Client: What chemical problem does this site on a bacterial arylsulfatase pose?

Consultant: It mixes greasy methionine, valine and aromatic side chains with loops whose backbone offers hydrogen bonds. A binder has to cover the nonpolar surface without leaving polar groups buried and unpaired.

Client: Here is the target: MAVLKIISETGMFHSACCCTYSEPSTESWYGFLPAVHRRPVSKGKVDFADRSDKINHYITFEVNEGRLKKAVKATVAEYAEKDYILMVSDCVSFSADLARRCRLKVPRVNMTPYGFIEVLSWWNDYIKYE

And the starting design, a 70-residue minibinder: AIRILLEQLRIAIPFLRSSPPPDPRIRRIMSRSLRRQIRILIRRNPGDRRELNELLREVEEVMERRARAA

Consultant: It meets the target mainly through two helices. All the structures and outcomes here are computed predictions, with no binding measurements behind them. Each mutant is compared with the working design, the best so far.

Client: Take Gln8→Tyr, in the binder's first helix. The glutamine lies against the target's Thr112 and Pro113, hydrogen bonding to Ser8, Thr112 and the backbone of Met12 and Tyr114.

Consultant: That ranks worse, and the mutant has no reliable placement on the target. A bulky ring probably cannot reproduce those polar contacts.

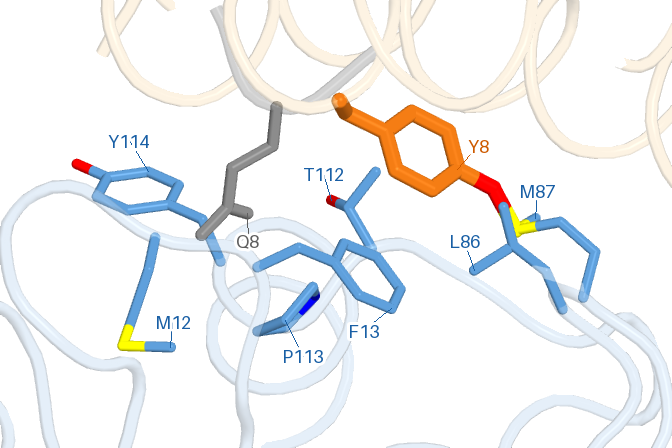
Gln8→Tyr near the target's Thr112, Pro113 and Tyr114, with the old side chain gray, the new one orange and target residues blue. Only one of the repeated predictions is pictured each time, with dashes for its possible hydrogen bonds; the text counts only contacts that most of the models share.

Client: What about Leu34→Gln? This second-helix leucine rests against the target's Met87.

Consultant: It scores below the working design, with an uncertain binding arrangement. An amide is likely a poor partner for the greasy methionine.

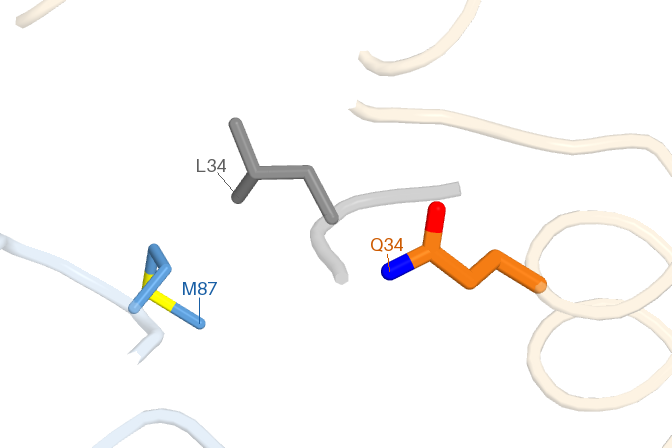
Leu34→Gln beside the target's Met87, with the mutant superimposed on the earlier pose.

Client: And Gln8→Glu, at the position bonded to the target's Ser8, Thr112 and nearby backbone?

Consultant: This ranks better and becomes the working design. Glutamate keeps hydrogen bonds to Thr112 and the Tyr114 backbone and touches Phe13, though the Ser8 and Met12 bonds go. Tyr114 lies near the start of a target helix, where free backbone NH groups and the helix dipole plausibly favor a negative charge.

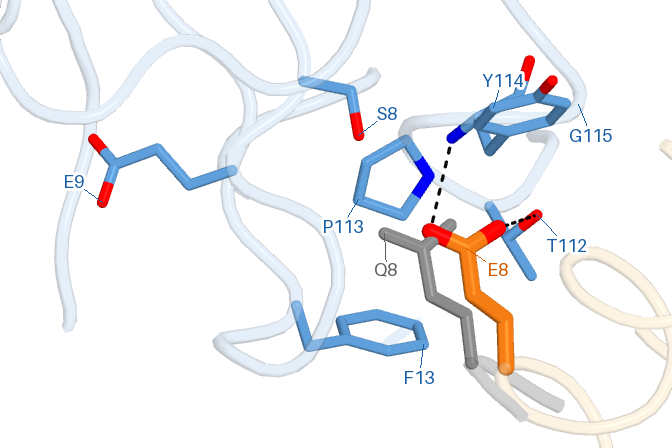
Gln8→Glu among the target's Ser8, Phe13, Thr112 and Tyr114.

Client: How does Ile40→Phe fare? The isoleucine, in the second helix, touches the target's Val109.

Consultant: It scores far above the working design and is carried forward. The ring keeps Val109 and reaches Met111, Val119 and Trp123, apparently filling a hydrophobic pocket that isoleucine only skirted. The binder's neighboring Leu41 also meets Met111 now.

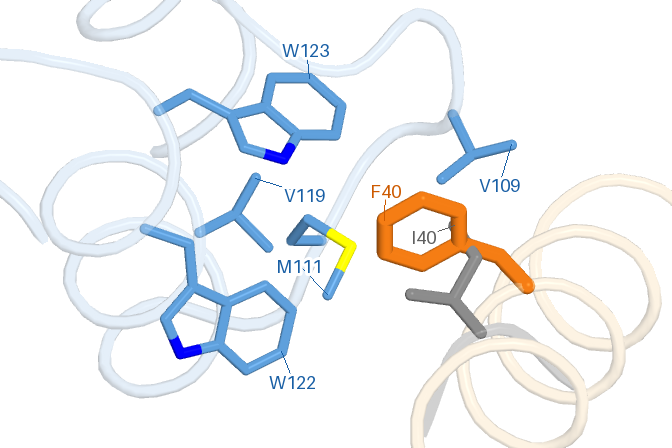
Ile40→Phe with the target's Val109, Met111, Val119, Trp122 and Trp123.

Client: Consider Ile4→Trp, where the first helix leans on the target's Tyr114.

Consultant: The ranking is about the same, so Ile4 stays. Tryptophan retains Tyr114 and adds the target's Thr10, but extra bulk seems to earn little here.

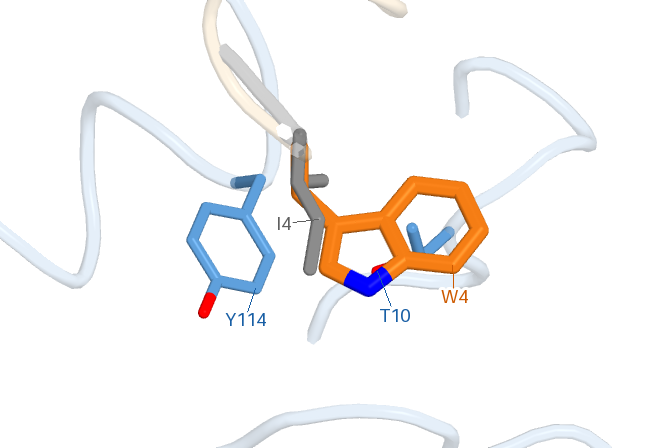
Ile4→Trp beside the target's Thr10 and Tyr114.

Client: What does Gln37→Asp do? This second-helix glutamine touches the target's Met111 and hydrogen bonds to the backbone of Asn110 and Thr112.

Consultant: The mutant ranks far worse. Aspartate touches Met87 and Met111 and keeps the Thr112 bond, but loses Asn110. It is probably too short to bridge the loop, and it puts a charge between methionines.

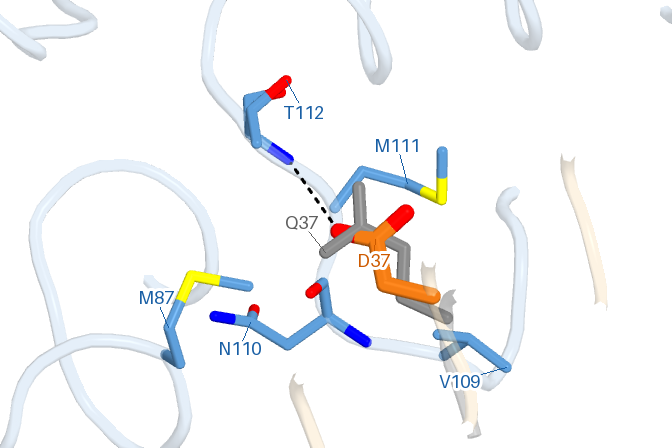
Gln37→Asp near the target's Met87, Asn110, Met111 and Thr112.

Client: Suppose we take Leu34→Arg, at the contact with the target's Met87.

Consultant: That falls far below the working design. Arginine still reaches Met87, but the binder's Gln37 loses its bond to the target's Thr112 backbone, and its Ala12 leaves Phe13. A long, charged side chain may unsettle the surrounding fit.

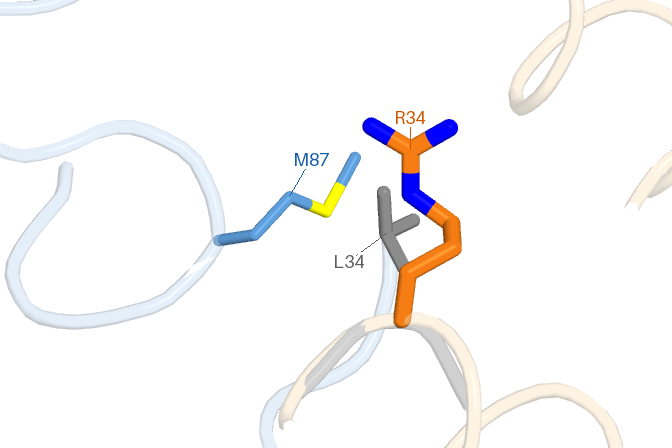
Leu34→Arg next to the target's Met87.

Client: How about Ala1→Arg + Phe40→Leu? The terminal alanine just grazes the target's Tyr114 and Glu118, while Phe40 sits among Val109, Met111, Val119 and Trp123.

Consultant: Together they rank far worse. Arg1 finds no lasting partner, and Leu40 keeps only Met111. An underfilled pocket is the likely cost, though the pairing leaves each mutation's share unknown.

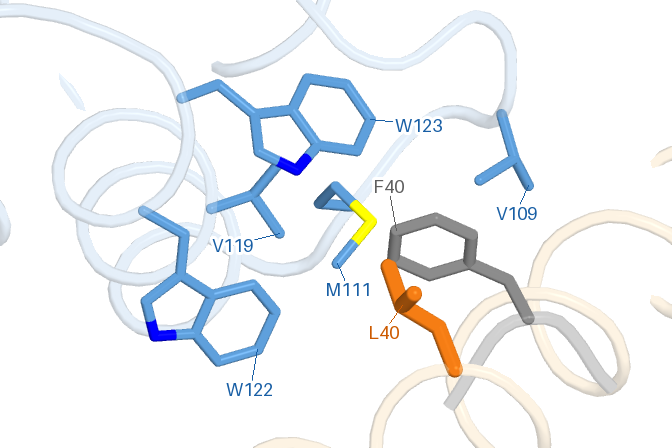
Phe40→Leu with the target's Val109, Met111, Val119 and Trp123.

Client: And Glu8→Leu + Gln37→Val? Glu8 bonds to the target's Thr112 and the Tyr114 backbone, Gln37 to the backbone of Asn110 and Thr112.

Consultant: This pair scores far below the working design, and no dependable pose emerges. Neither new side chain can hydrogen bond, which may leave the target loop unsatisfied, but the blame cannot be divided.

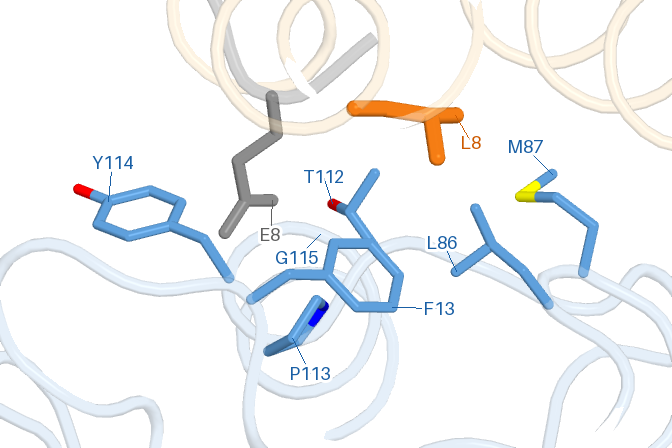
Glu8→Leu near the target's Phe13, Thr112 and Tyr114.

Client: What of Glu8→Leu + Ile11→Met? Glu8 has its bonds to the target's Thr112 and Tyr114, and Ile11 only brushes Phe13.

Consultant: The result ranks far worse. Leu8 merely rests against Thr112, and Met11 makes no persistent contact. The missing hydrogen bonds are a plausible cause, although a cost from Met11 cannot be excluded.

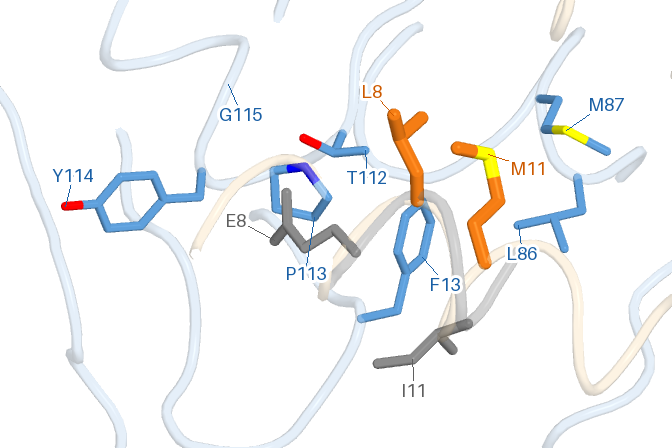
Glu8→Leu + Ile11→Met, with the target's Phe13, Thr112 and Tyr114.

Client: Does the ranking move with Glu8→Gln, restoring the original residue beside the target's Thr112 and Tyr114?

Consultant: Yes, it ranks worse. Glutamine keeps both partners and regains bonds to the target's Ser8 and the Met12 backbone, so the contacts alone don't explain the drop. The two side chains have similar shapes, which suggests that the charge matters.

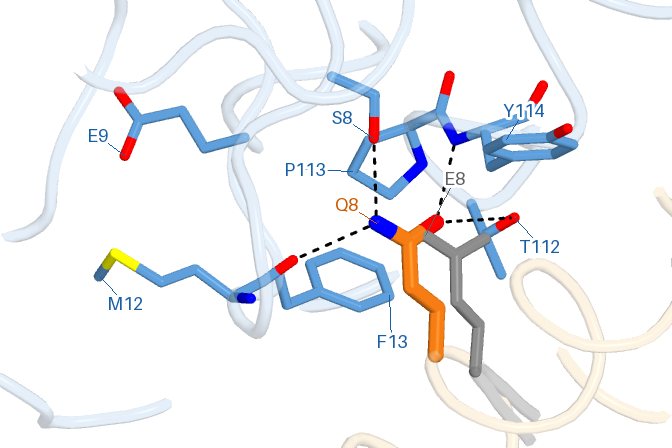
Glu8→Gln among the target's Ser8, Met12, Thr112 and Tyr114.

Client: Then Glu8→Lys, replacing the carboxylate bonded to the target's Thr112 and Tyr114 backbone?

Consultant: Lysine scores far below glutamate, and the binder's position becomes uncertain. Its positive amine cannot accept hydrogen bonds and would likely be unwelcome at the start of a helix.

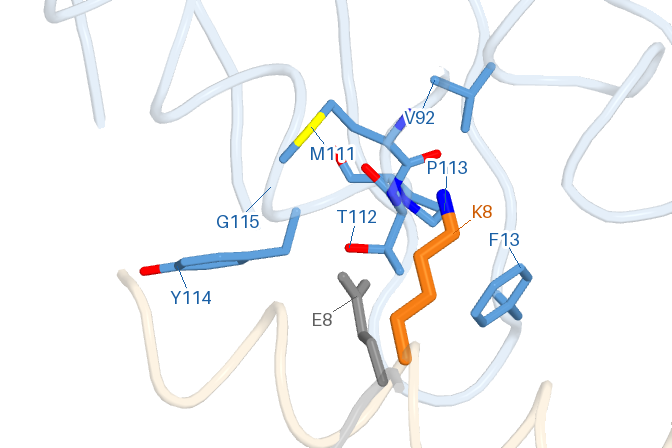
Glu8→Lys near the target's Thr112, Pro113 and Tyr114, with the mutant superimposed on the earlier pose.

Client: What happens with Ser33→Leu? The second-helix serine touches the target's Met87 and hydrogen bonds to its backbone.

Consultant: It ranks far worse, with no trustworthy model of the complex. Leucine lacks the hydroxyl and may also be too large for this close approach.

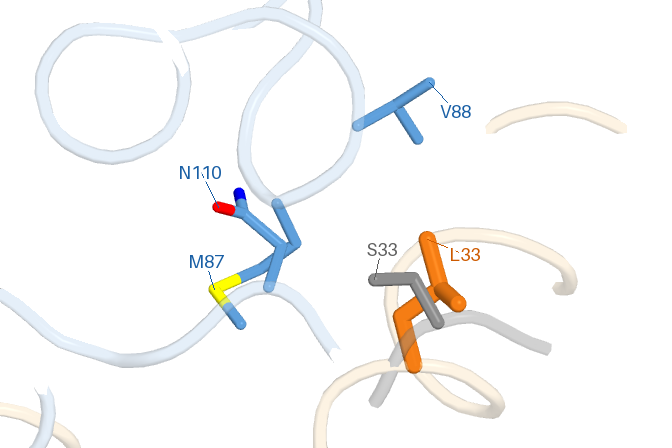
Ser33→Leu near the target's Met87, Val88 and Asn110.

Client: And Leu34→Ile, against the target's Met87?

Consultant: The two score about level, and Leu34 is retained. Isoleucine makes the same contact. Given the glutamine and arginine results, nonpolar character seems to count for more than branching.

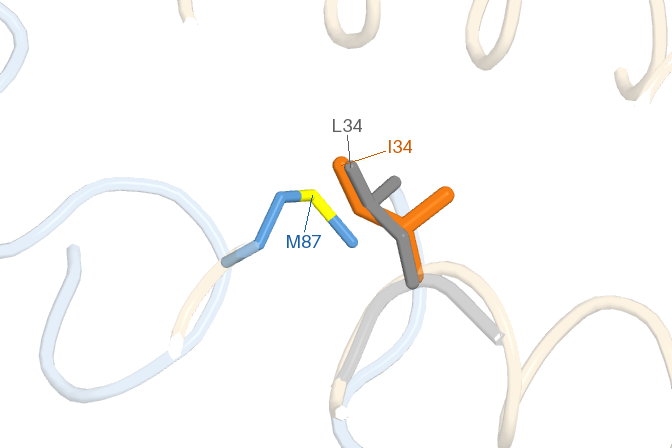
Leu34→Ile beside the target's Met87.

Client: How does Glu8→Lys + Ile29→Val rank? Glu8 bonds to the target's Thr112 and Tyr114, and Ile29, in the second helix, contacts Val88.

Consultant: Far worse than the working design. The pose shifts, with Lys8 forming a salt bridge to the target's Asp90 and hydrogen bonds to Asn110 and the Met111 backbone. Val29 only skims Ile85 and Val88, while the binder's Ile4, Leu5 and Leu9 lose their contacts. Lysine alone was already costly, so it probably suffices to explain this, despite the new salt bridge.

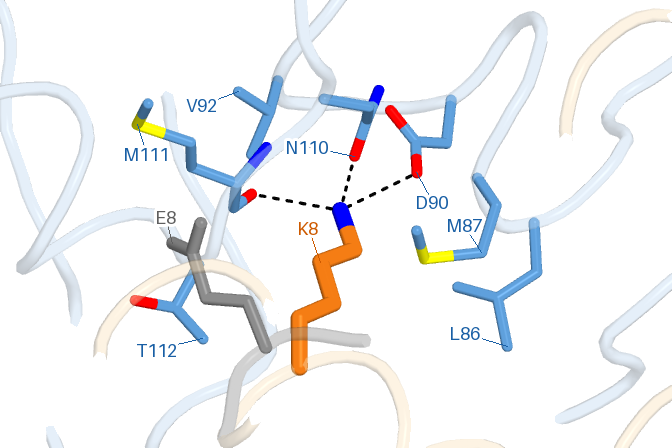
Glu8→Lys near the target's Asp90, Asn110 and Met111, with the old binder superimposed on the new pose.

Client: What about Leu5→Ile + Pro22→Ile? Leu5, in the first helix, touches the target's Tyr114 and Gly115, and Pro22, in the connecting loop, touches Val41.

Consultant: This mutant scores above the working design and replaces it. Ile5 keeps only Gly115, and Ile22 stays on Val41. The binder's Ser18, Pro20 and Ile26 gain contacts with the target's Pro40, Arg39 and Ile85, respectively. The loop may settle more closely, but neither mutation can be credited alone.

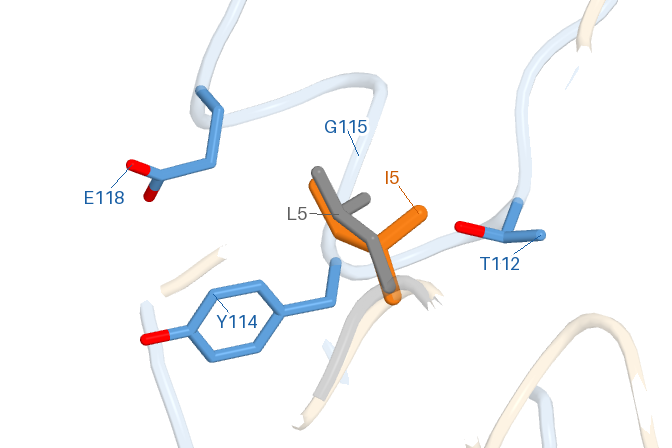
Leu5→Ile near the target's Thr112, Tyr114, Gly115 and Glu118.

Client: Which design is best overall?

Consultant: That one, carrying Leu5→Ile + Gln8→Glu + Pro22→Ile + Ile40→Phe. It ranks far better than the start, and its interface is predicted with confidence.

Its sequence is: AIRIILEELRIAIPFLRSSPPIDPRIRRIMSRSLRRQIRFLIRRNPGDRRELNELLREVEEVMERRARAA

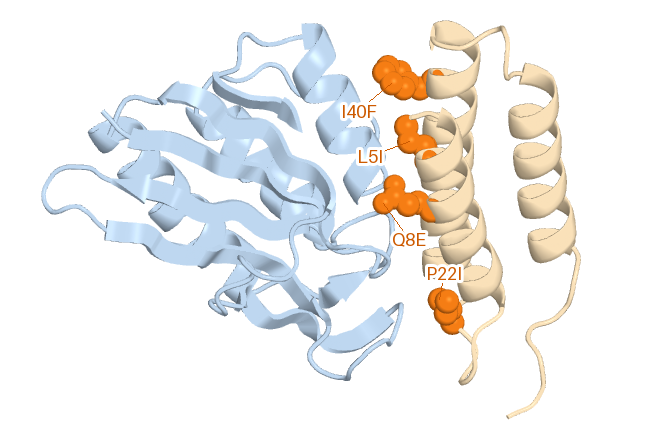
The final complex, with the target pale blue, the binder pale orange and side chains that differ from the start as orange spheres.

Client: So what does this target want from a binder?

Consultant: The predictions favor precise polar contacts flanked by hydrophobic packing. At binder position 8 they prefer glutamate, facing the target's Thr112 and the Tyr114 backbone. At 40 they prefer phenylalanine, filling the pocket of Val109, Met111, Val119, Trp122 and Trp123. They also favor keeping Gln37 to bridge the backbone of the target's Asn110 and Thr112, a small Ser33 bonded to the Met87 backbone, and leucine or isoleucine at 34 against Met87. Isoleucines at 5 and 22 are supported only as a pair, and tryptophan at 4 adds no clear benefit.

They disfavor lysine or tyrosine at 8, leucine at 33, polar or charged residues at 34, aspartate at 37 and, probably, smaller aliphatic side chains at 40. Extra contacts alone do not ensure better predicted binding, since size and charge also have to suit the spot.